An isoleucine on a loop of the target, a phosphotransferase from Rhodobacterales, meets every CDR of the starting nanobody. The rest of the site includes a hydrophobic patch and many acidic side chains. All structures and outcomes here are computed, not measured, and real binding may differ.

Target sequence: MTSPPDLSGFGTATILHLLTGGFRNEVWKVEIDGKLYVAKSTRRSEAQVNWMTGLMSLAARAGFRTPQLHRSANGTYISGGFTLESYLSGHLCAEGNMPDISRALTAFHQASRALPQRPGFASCADLLTKDVGGDVDMRALPDDLRQKIRRAFAAIADQPVVPVHGDLGEINVLIADGLPPALIDWDESRVDCAFFDLQRLPGVTLSAAEEKASLAFEIATCWQSEAEYSQNLARKLT

Starting binder: QVQLVESGGGLVQAEGSLRLSCLVSGDVSNIKALGWYRQAPGKQREFVARIHYYLDPKYADSVRGRFTISKDNSKKTLYLQMGSLQPEDTAVYYCRLWARATYWGQGTQVTVSS

Structure prediction before any mutation:
Amino acid sequence: MTSPPDLSGFGTATILHLLTGGFRNEVWKVEIDGKLYVAKSTRRSEAQVNWMTGLMSLAARAGFRTPQLHRSANGTYISGGFTLESYLSGHLCAEGNMPDISRALTAFHQASRALPQRPGFASCADLLTKDVGGDVDMRALPDDLRQKIRRAFAAIADQPVVPVHGDLGEINVLIADGLPPALIDWDESRVDCAFFDLQRLPGVTLSAAEEKASLAFEIATCWQSEAEYSQNLARKLT
Amino acid sequence: QVQLVESGGGLVQAEGSLRLSCLVSGDVSNIKALGWYRQAPGKQREFVARIHYYLDPKYADSVRGRFTISKDNSKKTLYLQMGSLQPEDTAVYYCRLWARATYWGQGTQVTVSS
Repeated sequence: MTSPPDLSGFGTATILHLLTGGFRNEVWKVEIDGKLYVAKSTRRSEAQVNWMTGLMSLAARAGFRTPQLHRSANGTYISGGFTLESYLSGHLCAEGNMPDISRALTAFHQASRALPQRPGFASCADLLTKDVGGDVDMRALPDDLRQKIRRAFAAIADQPVVPVHGDLGEINVLIADGLPPALIDWDESRVDCAFFDLQRLPGVTLSAAEEKASLAFEIATCWQSEAEYSQNLARKLT
Repeated sequence: QVQLVESGGGLVQAEGSLRLSCLVSGDVSNIKALGWYRQAPGKQREFVARIHYYLDPKYADSVRGRFTISKDNSKKTLYLQMGSLQPEDTAVYYCRLWARATYWGQGTQVTVSS
């Protein structure tokens, strides 16, 4: 039984239901003063959430709908281990029928390109020398795998970097009649190669080096949290 | 290892009810969605219902009002409560998990007799 979230820092919340639960995070649908919100548990810092909120604002100006994060009574984005964000209406597209978001996505990458790296995060290029960034800990990898991963990152290290959503795919794009598409779940956002936002779009073909770097990054980011999955992926990395 | 194990299928008369269960086991993080699909003989697998981490539950038009999707996080179990069952609901029902990878269960047979 999952205990109700402590949302007192955001106001008097009526818990409507748990949207998701599990081993690492909780997502709750809640109502405060007649409005709907999503409360999400988080392991991120205030600085990491603040950066993410700024990036989401730039995506909104580029033509997407994005959640709006709300500050607690103490001025923080995180209270009781949770963030609070606006609930966005919409539904997922039919499988394989993702809307064409390429123009808005290009505008977003261009508009945000001057943002510095997210605090505590690292691009593939950063990880050539750094050991830690976001959910990646290069020190946890076996030596031979770490070297393979760094070689994959080196092959794309000269590509320009931009702030990316970082987890863009059909499951995180909402559509609604008469409204722009919404992008949700920005938790993996960071500065990195733009192909991380393109790789799951319909009709996109990555270069061999980009495919290898994408695989290498997935192995690294999942090594500790999804050992079987990442070990199976590691067997594919040549 | 992540596994999805369905149970609760069987033979039921028309207008009857069944509750399907799907036990999620193994280490999985960042669960995005859980859902049910079904496949009748000679037909393609079709969407039935889904719980998404951000959205209200979604139902196929053919089951809206008759089926209810829910979960129990403490038991790591997804449910499908099926009411007012009709012979057209006869199918193998599959559980699906969206996380960093997509996982499927092996399925459970539901047979609705007239």

Numbering runs sequentially along each chain rather than by an antibody scheme, and that isoleucine is the target's Ile171. Each round edits the template, meaning the best design so far.

Round 1. With N30Y in CDR1, the binder is predicted to hold the target more firmly. Binder Asn30 only grazes target Asn25, whereas tyrosine rests against it, so the larger ring plausibly fills a gap. Nearby, binder Ser29 gains a backbone hydrogen bond to target Phe23. The edit is kept, although binder Lys32 loses its salt bridge to target Asp185 and now lies near the like-charged target Arg200.

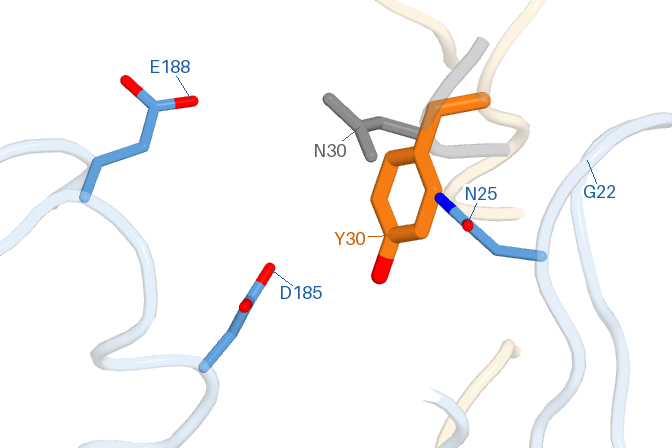
N30Y with target Gly22, Asn25, Asp185 and Glu188, showing the old side chain in gray, the new one in orange and target residues in blue. These views use one predicted model apiece and draw its polar contacts as dashes; only those that persist from model to model count as bonds in the text.

Round 2. Modeling suggests that, upon D56V in CDR2, the binder loses affinity for the target. Binder Asp56 forms a salt bridge with target Lys29. Valine still touches the lysine but cannot complement its charge, which probably accounts for the loss. Asp56 stays.

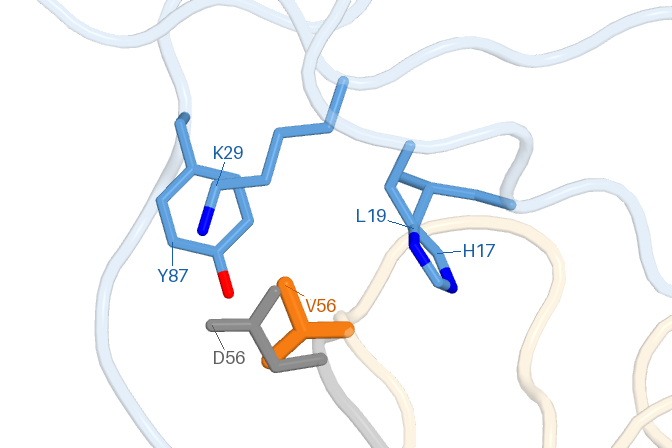
D56V with target His17, Leu19, Lys29 and Tyr87.

Round 3. Computationally, the binder carrying D27Y in CDR1 binds unfavorably compared with the template. Binder Asp27 hydrogen bonds to the backbone of target Ala227, while tyrosine leans on target Ser225 instead. Neither that contact nor new hydrogen bonds elsewhere seem to repay the exchange, and the edit is dropped.

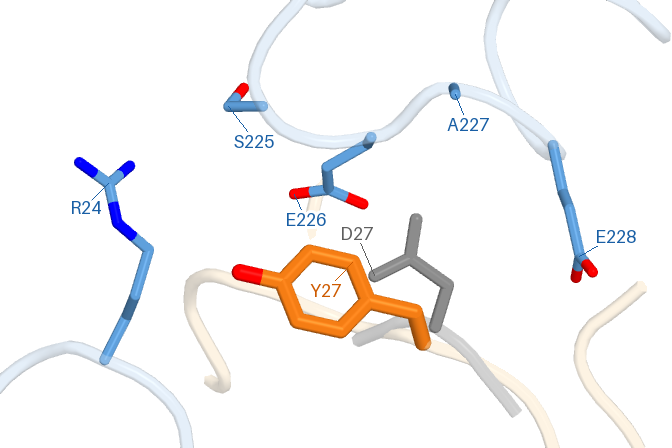
D27Y with target Arg24 and the stretch from Ser225 to Glu228.

Round 4. If the binder undergoes H52K in CDR2, its complex with the target is expected to form far less readily. Binder His52 sits against target Leu92 and Ile171 and hydrogen bonds to the latter's backbone. The lysine variant cannot be placed reliably, so its contacts are unknown. A flexible, charged chain may be a poor substitute for a compact ring between hydrophobic residues. His52 stays.

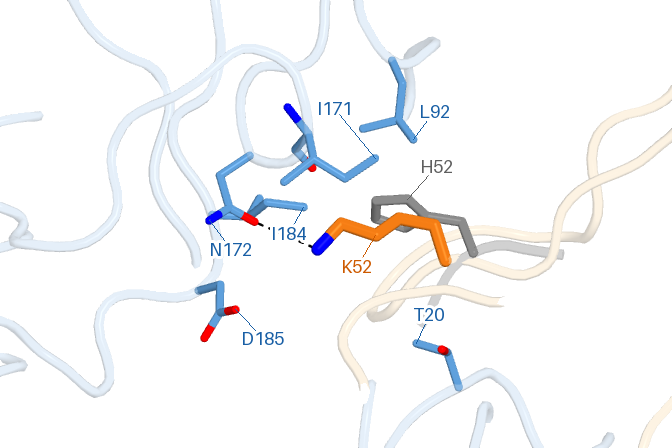
H52K with target Leu92, Ile171, Asn172 and neighboring residues.

Round 5. R96Y in CDR3 pushes predicted binding sharply downward. Binder Arg96 pairs with target Glu95, but the neutral tyrosine finds no lasting partner. Losing the salt bridge is the likely cause, perhaps compounded by CDR1 giving up contacts with target Phe23, Arg24 and Asn25. The template is unchanged.

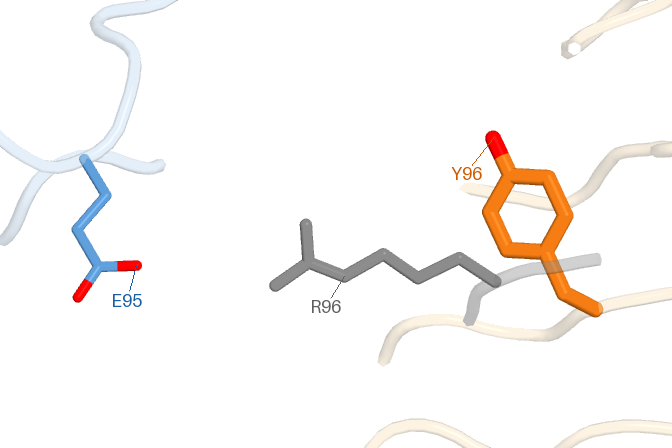
R96Y with target Glu95.

Round 6. With S29N in CDR1, the modeled binder holds the target about as firmly. Like the serine, asparagine hydrogen bonds to target Ser225 and Glu226, but it gives up packing against target Arg24 and Glu226 and the backbone bond to Phe23. Those lost contacts therefore seem to matter little. The template keeps Ser29.

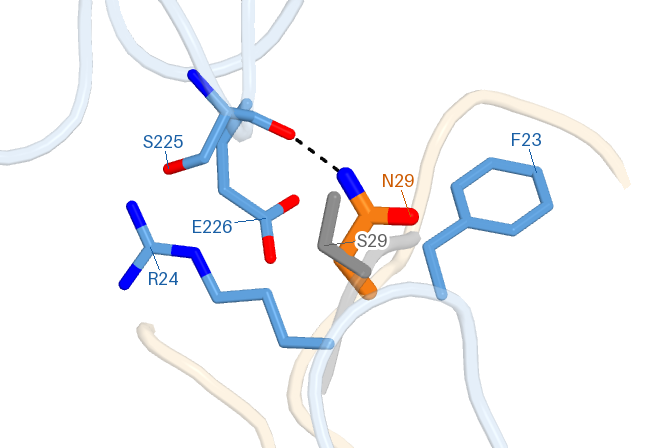
S29N with target Phe23, Arg24, Ser225 and Glu226.

Round 7. Modeling suggests that, upon I31V in CDR1 and Y54F in CDR2, the binder loses affinity. Binder Ile31 brushes target Thr20, Gly21 and Gly22, and the shorter valine makes no consistent contact. Binder Tyr54 lies among target Val38, Tyr87, Leu88, Leu174 and Ile184, hydrogen bonding to the backbone of Ser86 and Leu88. Phenylalanine, lacking the hydroxyl, loses these bonds and settles against target Val27, Lys40, Ile184 and Asp185. The loss cannot be assigned to either edit alone, and neither is kept.

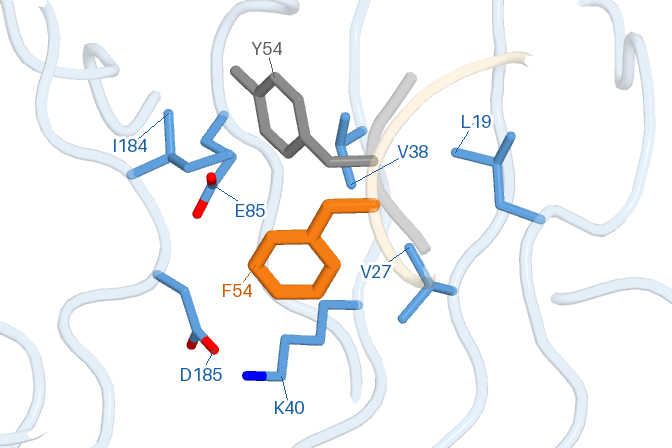
Y54F with target Val27, Val38, Lys40, Ile184 and Asp185.

Round 8. Computationally, the binder carrying S29H binds comparably to the template. Histidine preserves the packing against target Arg24 and Glu226 and the backbone's bond to Glu226, but not the bonds to target Phe23 and Ser225. This CDR1 position appears to tolerate polar side chains of different sizes. Ser29 remains.

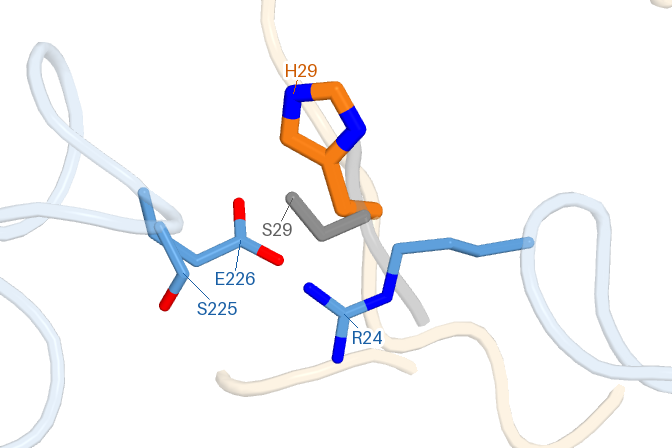
S29H with target Arg24, Ser225 and Glu226.

Round 9. If the binder undergoes R50E in CDR2, the complex is predicted to form less readily. Binder Arg50 lies against target Leu92, which the shorter glutamate hardly reaches. Poorer packing may explain the result, and a negative charge may also be unwelcome in the region of target Glu95. The edit is discarded.

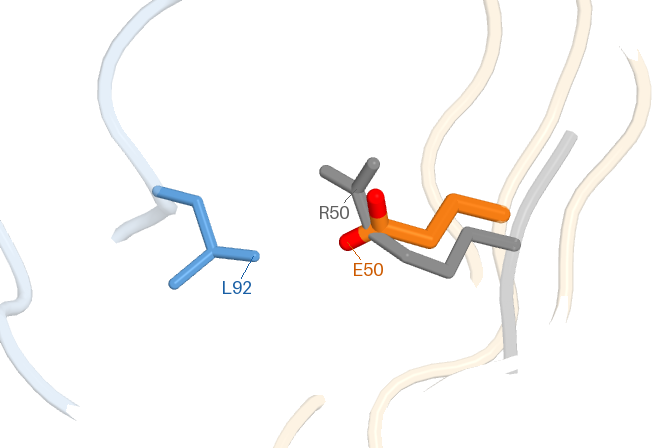
R50E with target Leu92.

Round 10. R50F pushes predicted binding upward. Phenylalanine keeps the arginine's contact with target Leu92 and extends it to Ala94 and Glu95. The binder's framework joins in, with Tyr37 bonding to the backbone of target Ala94 and Phe47 meeting target Glu95, although binder Tyr30 leaves target Asn25. Taken with the glutamate result, this suggests that position 50 benefits more from a broad nonpolar surface than from charge. Phe50 enters the template.

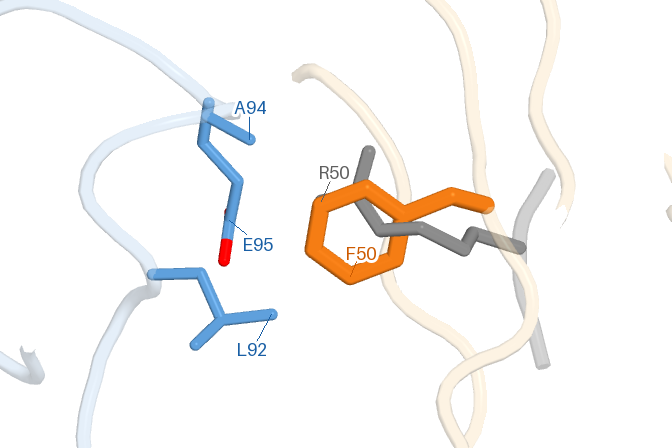
R50F with target Leu92, Ala94 and Glu95.

Round 11. With R100K in CDR3, the binder is predicted to hold the target less firmly. Binder Arg100 forms salt bridges with target Glu188 and Glu218 while lying along Cys222, Glu226 and Tyr229. Lysine retains only the Glu188 bridge and the Cys222 contact. Since the charge is unchanged, arginine's reach and broad guanidinium group probably make the difference. Arg100 stays.

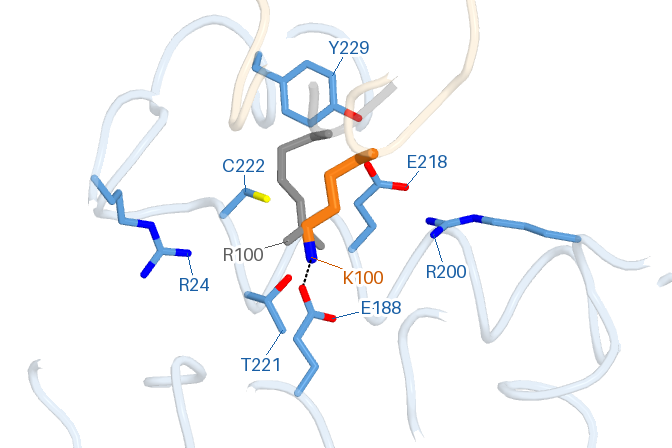
R100K with target Glu188, Glu218, Cys222 and Tyr229.

Round 12. Modeling suggests that, upon Y54L in CDR2 and A101G in CDR3, the binder gains affinity. Leucine gives up the tyrosine's hydrogen bonds and nestles against target Val27, Lys40, Ile184 and Asp185, while binder Leu55 also reaches target Ile184. Glycine largely loses the alanine's contact with target Tyr229, but the backbone of binder Arg100 now bonds to that tyrosine, possibly helped by glycine's flexibility.

Leu54 touches the same target residues as Phe54 does in round 7, so those contacts alone do not explain the opposite outcomes. The companion edit and the template also differ. Both edits are carried forward, with no way to divide the credit.

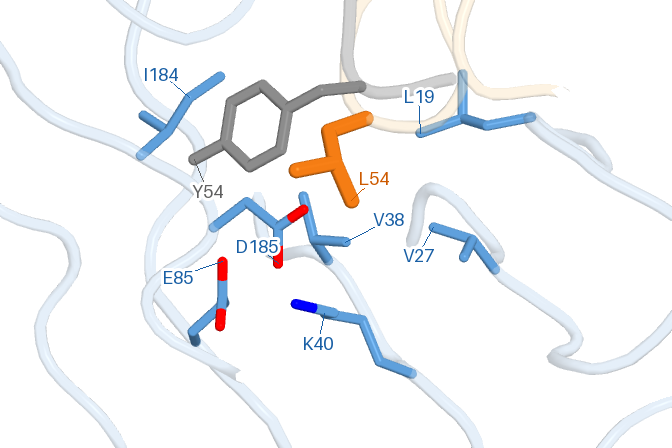
Y54L with target Val27, Val38, Lys40, Ile184 and Asp185.

Round 13. Computationally, the binder carrying K58R in CDR2 binds about as well as the template. Binder Lys58 hydrogen bonds to the backbone of target Gly90 and touches Glu95. Arginine bonds to target His91 instead and adds a salt bridge to Glu95, while binder Leu55 slips off target Ile184. The gains and losses may cancel, and Lys58 is retained.

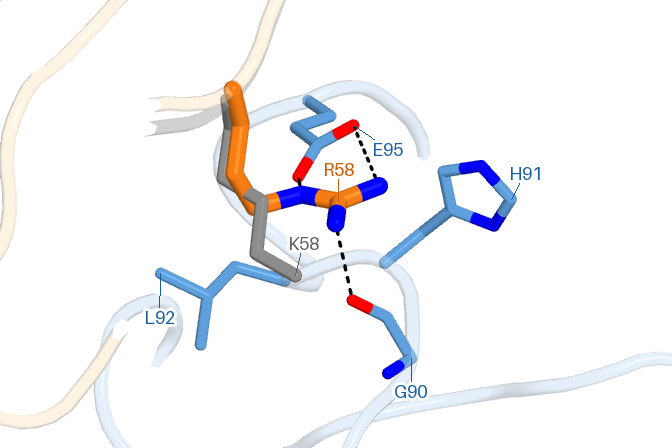
K58R with target Gly90, His91, Leu92 and Glu95.

Round 14. If the binder undergoes R100I, the complex is expected to form far less readily. Isoleucine still fits against target Glu218, Cys222, Glu226 and Tyr229, but the salt bridges and the backbone bond to Tyr229 disappear. The penalty is steeper than with lysine, suggesting that packing cannot replace positive charge in this acidic pocket. The edit is rejected.

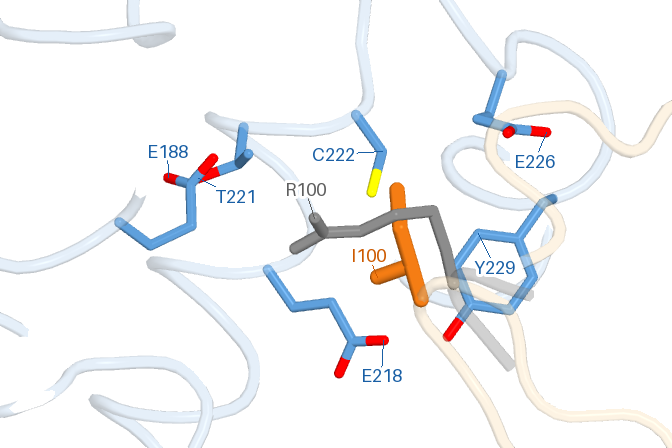
R100I with target Glu188, Glu218, Cys222, Glu226 and Tyr229.

The best design overall is the round 12 template, carrying N30Y, R50F, Y54L and A101G. It is predicted to bind far better than the starting nanobody, and its interface is modeled with confidence.

Final binder: QVQLVESGGGLVQAEGSLRLSCLVSGDVSYIKALGWYRQAPGKQREFVAFIHYLLDPKYADSVRGRFTISKDNSKKTLYLQMGSLQPEDTAVYYCRLWARGTYWGQGTQVTVSS

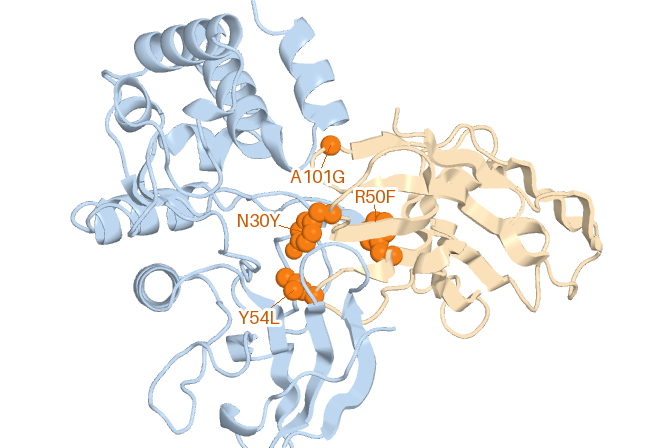
The whole final complex, with the target in pale blue, the binder in pale orange and side chains that differ from the start as orange spheres.

For this target, the predictions favor charge pairs arranged around a hydrophobic center. Binder position 100 does best with arginine, which spans target Glu188 and Glu218. Binder Arg96 also finds an acidic partner, target Glu95 at the start and Glu170 in the final model, and binder Asp56 complements target Lys29. Around target Leu92, rings are favored: binder His52, which bonds to the backbone of target Ile171, and binder Phe50.

The predictions also favor binder Tyr30, which ends up against target Arg24, and binder Leu54 with Gly101, though only as a pair. Binder position 29 tolerates asparagine or histidine, and position 58 takes lysine or arginine. They disfavor uncharged replacements at binder positions 27, 56, 96 and 100, glutamate at 50, lysine at 52 or 100, and Val31 combined with Phe54.